The target was a type III secretion system chaperone from Enterobacteriaceae.

Target sequence: METVSRLSILLNRLSERYRISETTEAAPETFRIEINDIVFSFFYEESRREIYIQADVGEVEPGMTAEALRDLLSMNYLWDATNGGVFGICRDSNVVTYHYRISDPLKKSEDYDEYLIDLVDDIAYCVCYARDILYSV

Starting nanobody sequence: EVQLVESGGGVVQPGGSLRLSCAASGFTFSRSNMYWYRQAAGIERELIASIRLLGRIKYVDSVKGRFTISRDNSENTMYLQMNSLRAEDTGLYYCATRVIRGARGVDVWGQGTLVTVSS

Predicted structure:
């Protein structure tokens, strides 16, 4: 089973469970959806045989404090507050993103789709909390 | 502070029904993942149902079809409707959540509500 076919199956499962407001094919072996005001990007990294899940948090704002950024970095510590992913900042765009890496994307089981759907829910939780840290008054 | 308070436990005959409530405060309930656990005597605490931020619901096999988890975000309350109760459902029922405080994940538990299924 090709990894591109796996991403299509994942998209179908997500669309069965969530109201997806946008679906775009940004590039070969990628797709992008919006769930609950969070943009998720799914990408197959062929050289590592991994699926990356990226979720956009938001731009770094001029008024953002060093304390808020320190708190964001603290969420990464031993993955305690990120459920196995990490937060980062793209230097070029200055956008805060969440990243999760799935090794062994061709693993097959009836529970694997459920695991991936659960993961999307868990990522949404982490993104919402990070937004509260970075952007709440 | 973060608080979870269960209610609705009691004594019921086999085949009966109970509805448990978990009142939450001190965090943004509508953006939380919520869990029900139970603990029978001499056994480790067991996750039995969950309802997540994006609406995903899961049950342990032993309660599927008999228990229904739900939430009311306007009342900051989670529910567990328990039908067709059996003796093995006897135990202390806890609601739980994981919140982030100081950028660390913290598990928060209620004090529990006792459910006894006996004739």
């Amino acid at each position: 089973m090709e990894t591109v076919s796996r991403l299509s199956i994942l998209l179908n499962r997500l669309s069965e469970r969530y109201r997806i407001s946008e679906t775009t094919e940004a590039a070969p072996e990628t797709f992008r959806i919006e769930i609950n005001d969070i943009v998720f990007s799914f990408f197959y990294e062929e050289s590592r045989r991994e699926i990356y899940i990226q979720a956009d948090v938001g731009e770094v704002e001029p008024g953002m404090t060093a304390e808020a950024l320190r708190d964001l970095l603290s969420m990464n510590y031993l993955w305690d507050a990120t459920n196995g992913g990490v937060f980062g900042i793209c230097r070029d765009s200055n956008v805060v993103t969440y990243h999760y890496r799935i090794s062994d994307p061709l693993k097959k089981s009836e529970d694997y789709d459920e695991y991936l759907i659960d993961l999307v829910d868990d990522i949404a939780y982490c993104v919402c909390y990070a937004r509260d840290i970075l952007y709440s008054v | 502070e973060v608080q979870l308070v269960e209610s609705g436990g009691g004594v019921v005959q086999p085949g009966g029904s109970l509805r448990l409530s978990c009142a939450a405060s001190g965090f943004t309930f509508s953006r939380s993942n919520m869990y029900w656990y139970r603990q029978a005597a001499g056994i480790e605490r067991e996750l039995i149902a969950s309802i997540r931020l994006l609406g995903r619901i899961k049950y342990v096999d032993s309660v599927k079809g008999r228990f229904t988890i739900s939430r009311d975000n306007s009342e900051n309350t989670m529910y567990l409707q328990m039908n067709s109760l059996r003796a093995e459902d006897t135990g202390l029922y806890y609601c739980a959540t994981r919140v982030i405080r100081g950028a660390r994940g913290v598990d928060v538990w209620g004090q529990g509500t006792l459910v006894t299924v006996s004739s």

All structures and binding effects described here were predicted by computation, and none was measured.

The first step, R31T in the nanobody's CDR1 (numbered sequentially along the chain), gave a predicted gain over the starting design. The arginine had rested against target C128 and formed a salt bridge with target D132. Threonine kept the C128 contact and gave up the bridge. Elsewhere, binder N33 settled against target Y125, while binder R52 lost a hydrogen bond to the backbone of target D118 and binder I100 lost its packing against target A81 and Y125. These changes did not readily explain the gain, although a short side chain may have fitted better beside this helix. R31T was kept, making this design the incumbent, the best so far.

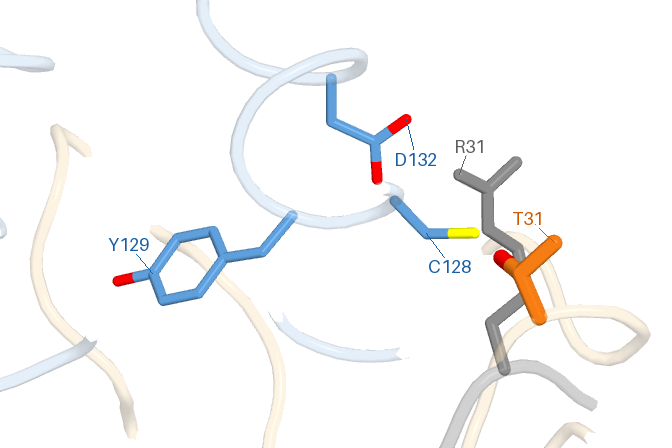
R31T is shown with target C128, Y129 and D132, with the old side chain in gray, the new one in orange and target residues in blue. Each close-up shows one of several predicted models, with close polar atoms joined by dashes; the discussion ignores those that don't recur across predictions.

In CDR2, R56Y ranked worse than the incumbent. R56 had formed salt bridges with target E114 and D118 and lain against I117 and D118, despite the nearby positive charge of target R17. The tyrosine variant could not be placed reliably on the target, so its contacts were unknown. A neutral ring probably could not replace the charge pairing with this acidic stretch of helix, and arginine stayed.

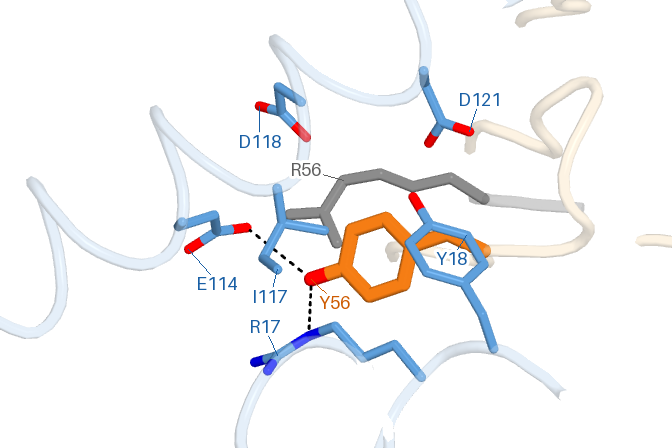
R56Y is shown with target R17, E114, I117 and D118.

R56I also scored below the incumbent and was dropped. Isoleucine might have suited the hydrophobic target I117, but it offered no charge for target E114 and D118, and no dependable binding arrangement emerged. Together, the aromatic and aliphatic replacements suggested that arginine's reach and salt bridges were worth more than relief from any repulsion by target R17.

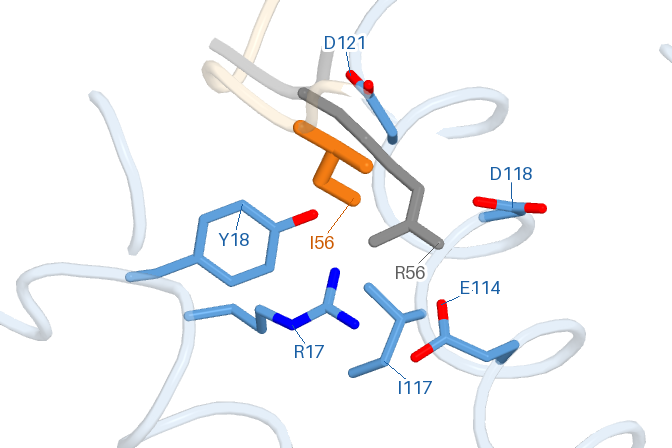
R56I appears beside target R17, E114, I117 and D118.

The next step, L54Y in CDR2, brought a large predicted loss. Leucine had nestled among target Y18, I35, N36, V120, D121 and A124, a partly hydrophobic site where loop, strand and helix residues met. With tyrosine, the modelled position of the nanobody became uncertain. The rigid ring and its hydroxyl may have needed more room than the site offered. The incumbent kept L54.

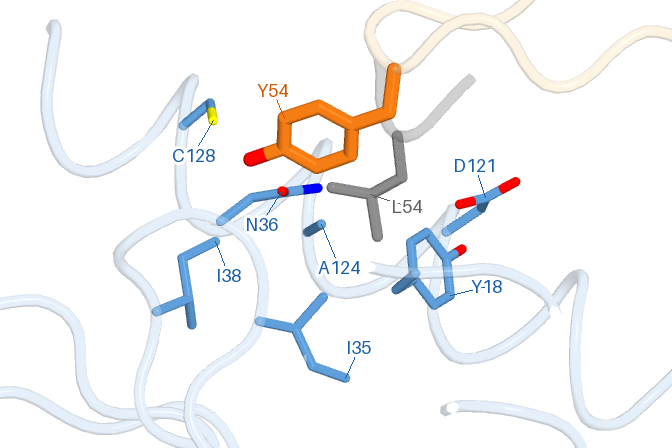
L54Y is drawn among target Y18, I35, N36, D121 and A124.

Predicted affinity was higher with N33D in CDR1. Asparagine had leaned on target Y125, whereas the similarly sized, negatively charged aspartate only grazed it. In CDR2, binder R56 gained a contact with target Y18 and a salt bridge with target D121, while binder L54 lost its contact with D121. The benefit may therefore have come from an adjustment of the neighbouring loop, since the aspartate itself did little at the interface. N33D joined R31T in the incumbent.

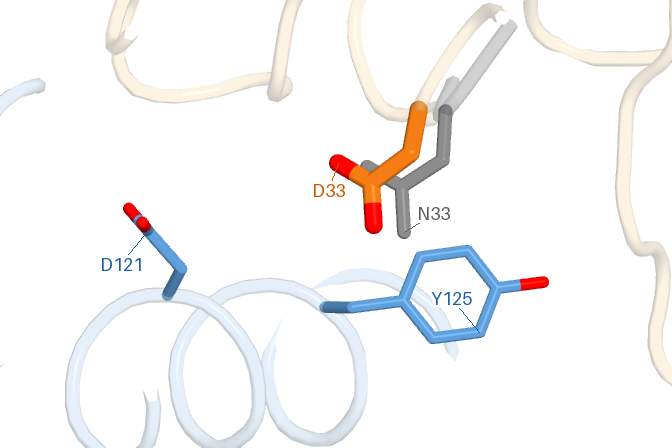
N33D is shown with target D121 and Y125.

L54D ranked far worse than this new incumbent and was discarded. Leucine had been in contact with target Y18, I35, N36 and A124, and the aspartate variant yielded no trustworthy model of the complex. Burying a carboxylate means stripping away its water, a cost that hydrophobic neighbours cannot repay. That cost, perhaps with repulsion from target D121, was a likely reason for the loss.

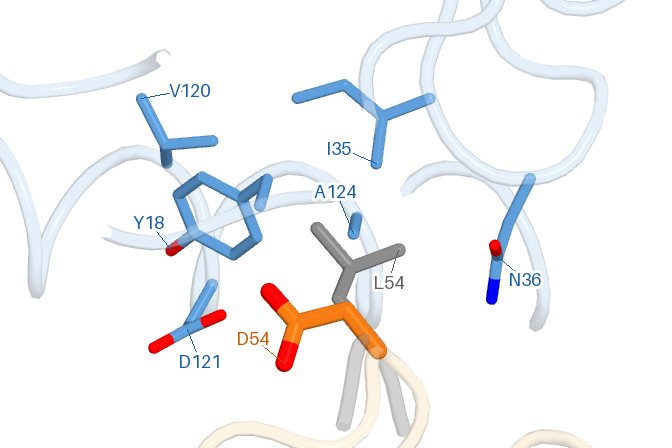
L54D is laid onto the earlier design's pose, with target Y18, I35, N36, D121 and A124.

R52K, in CDR2, scored far below the incumbent. Like arginine, lysine lay against target D121 and formed a salt bridge with target D122, so the local contacts did not explain the result. Nearby, binder L54 gained contacts with target V120 and D121, but binder R56 lost its contact with target Y18 and its bridge to D121. Arginine's flat guanidinium group may have held the loop in a way that lysine's amine could not. R52 was retained.

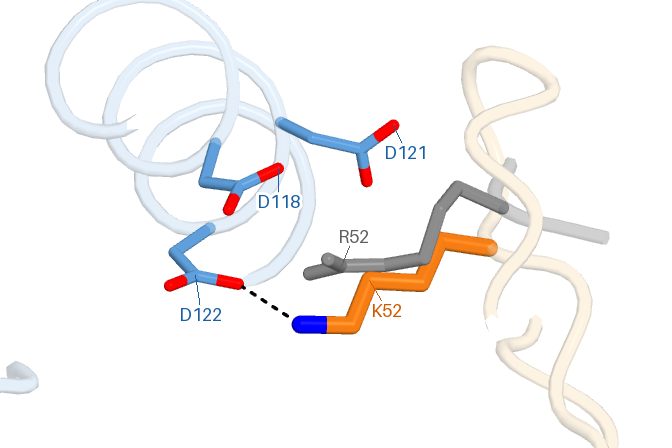
R52K appears with target D118, D121 and D122.

With T28H in CDR1, predicted affinity was essentially unchanged. Threonine had only brushed target D132, while histidine pressed against it and formed a hydrogen bond. A polar contact often replaces comparable bonds to water, which may be why the added interaction brought no clear benefit. The replacement was not carried forward.

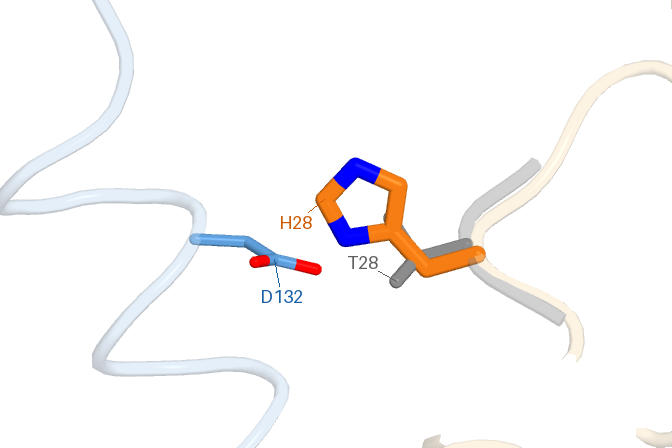
T28H is drawn beside target D132.

T31M produced a predicted loss. Methionine touched target C128, as threonine had. Binder R52 also gained a hydrogen bond to the backbone of target D121, and the backbone of binder A103 gained one to target Y129, so the contacts gave no evident reason for the decline. Since both arginine and methionine ranked below threonine here, a long, flexible side chain seemed less suitable than a compact one. T31 stayed.

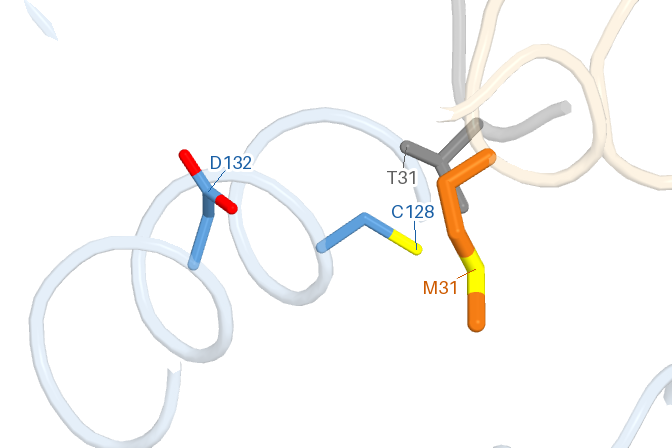
T31M is shown with target C128 and D132.

Predicted affinity was far lower with L54K. Leucine's contacts with target Y18, I35, N36 and A124 gave way to a complex too uncertain to interpret. Although lysine has a long hydrocarbon stem, it ends in a charge that needs water or a well-placed partner. Both signs of charge had now fared badly, suggesting that the site disfavored charge itself, even with the acidic target D121 nearby. Leucine remained.

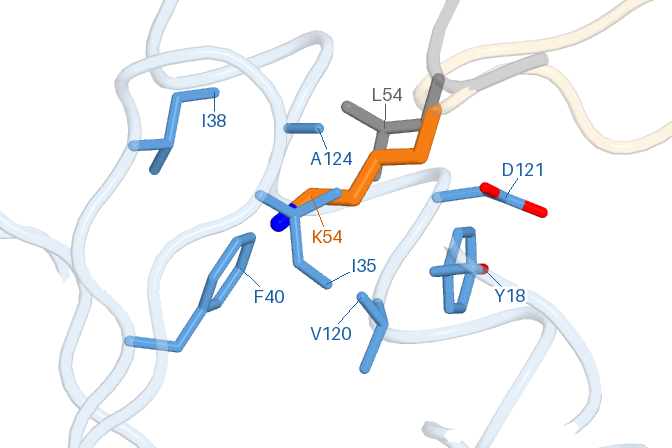
L54K is laid onto the earlier design's pose, with target Y18, I35, V120, D121 and A124.

In CDR3, I100M scored about level with the incumbent. Isoleucine had sat against target A81, Y125 and Y129. Methionine kept the tyrosine contacts and lost the one with A81. Either hydrophobic side chain apparently covered the aromatic surface adequately, whether branched or linear. The incumbent kept I100.

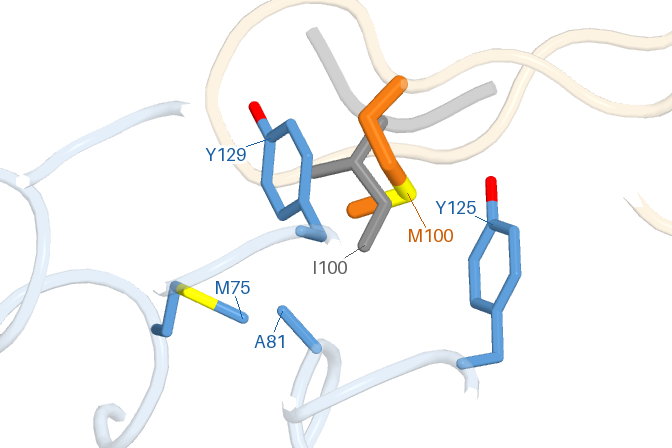
I100M appears among target M75, A81, Y125 and Y129.

The step to R52G led to a large predicted loss and was rejected. Glycine removed the side chain that had rested on target D121 and paired with target D122, and the nanobody no longer had a well-defined placement. Added backbone flexibility may also have loosened CDR2. Taken with the lysine result, this pointed to a need for arginine's particular shape as well as, probably, its charge.

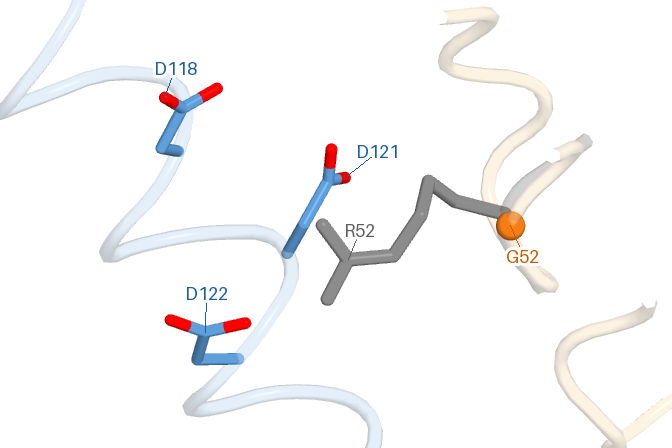
R52G is drawn with target D118, D121 and D122.

A103Q, in CDR3, ranked better than the incumbent. Alanine had contacted target S74. Glutamine kept that contact and reached target Y77, and its backbone formed a hydrogen bond with the backbone of target A81. The backbone of binder I100 also gained a hydrogen bond to target Y125, while binder R104 came against target D80 and binder R56 against target R17. The longer, neutral polar side chain may have helped seat the whole of CDR3. A103Q was carried forward with R31T+N33D.

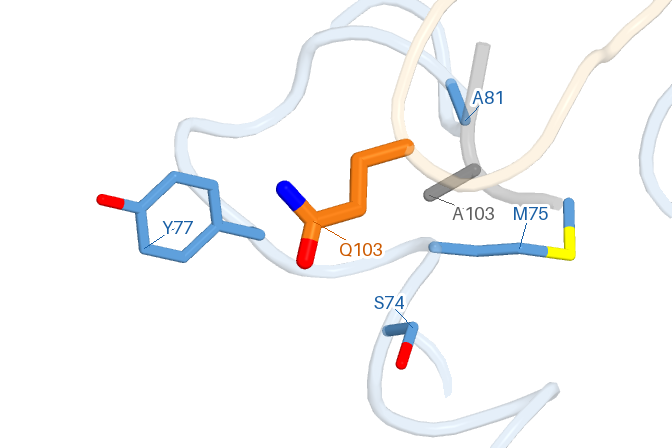
A103Q is shown with target S74, M75, Y77 and A81.

D33E scored far below the updated incumbent. Aspartate had sat near the like charge of target D122. Glutamate did too, and also reached target Y125. The backbones of binder L53 and L54 gained hydrogen bonds to target D121, and L54 met target V120. However, binder R52 lost a salt bridge it had been making with D121, L53 lost contact with Y125, and binder R56 parted from target Y18. The extra methylene group may have crowded the space beside Y125 and displaced CDR2. D33 was kept.

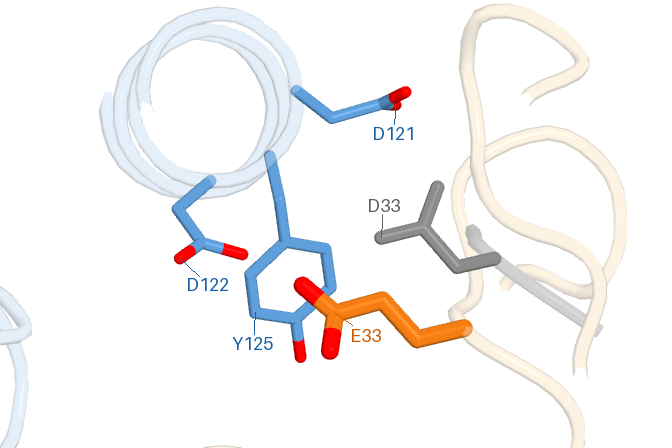
D33E appears beside target D121, D122 and Y125.

L54T made no appreciable difference to the ranking. Threonine preserved leucine's contacts with target Y18 and I35, lost those with N36 and A124, and added a hydrogen bond to target D121. In CDR3, the backbone of binder G105 lost its hydrogen bond to target D80. The new polar contact may have offset the reduced packing, suggesting that the site could accept some polarity in a compact, uncharged residue. The incumbent kept leucine.

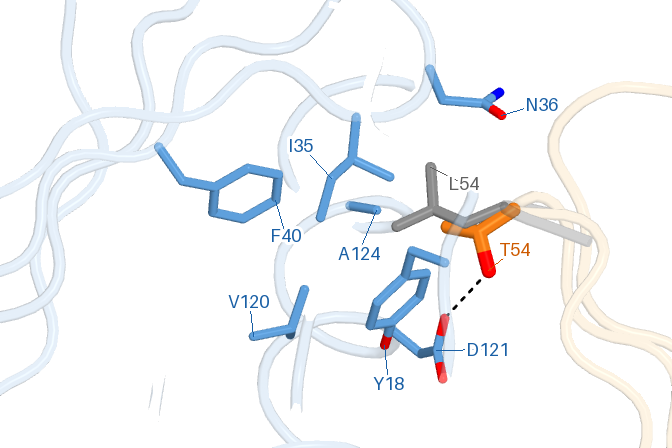
L54T is drawn among target Y18, I35, N36, D121 and A124.

The best design overall was R31T+N33D+A103Q. It ranked far better than the starting nanobody, and its interface was predicted with confidence.

Final sequence: EVQLVESGGGVVQPGGSLRLSCAASGFTFSTSDMYWYRQAAGIERELIASIRLLGRIKYVDSVKGRFTISRDNSENTMYLQMNSLRAEDTGLYYCATRVIRGQRGVDVWGQGTLVTVSS

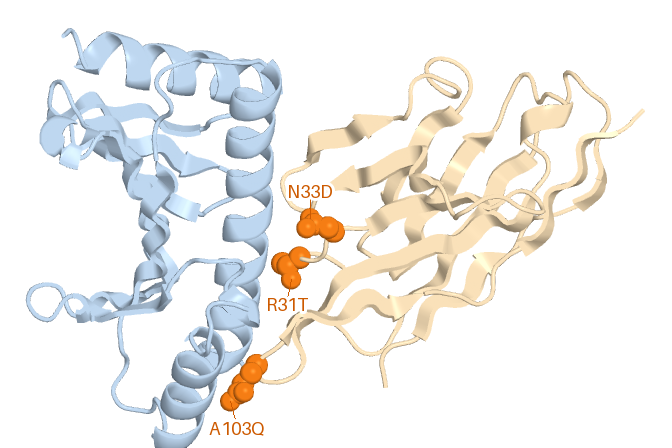
The final complex is shown with the target in pale blue, the binder in pale orange and the side chains that differ from the start as orange spheres.

The predictions favored a binder whose CDR2 met the target's acidic helix with positive charge. Binder R52 paired with target D121 and D122, binder R56 with target E114, D118 and D121, and binder K58 with target D118. Arginine was preferred to lysine or glycine at position 52, and to tyrosine or isoleucine at 56. Between them, position 54 did best with a modestly sized, uncharged side chain, leucine or threonine, against target Y18 and I35.

In CDR1, the predictions favored short residues: threonine at 31 against target C128, and aspartate at 33 despite the nearby target D122. Position 28 accepted threonine or histidine, and in the final model T28 itself hydrogen-bonded to target D132. In CDR3, isoleucine or methionine at 100 suited target Y125 and Y129, and glutamine at 103 suited target S74 and Y77. Binder L53, K58, R98, R104 and G105 also made contacts, but their preferences went untested.

The replacements most to be avoided, by predicted affinity, were a charge or a bulky ring at binder position 54, the loss of arginine at 52, and glutamate at 33. Removing the arginine at 56 or placing a long side chain at 31 carried smaller but clear predicted costs.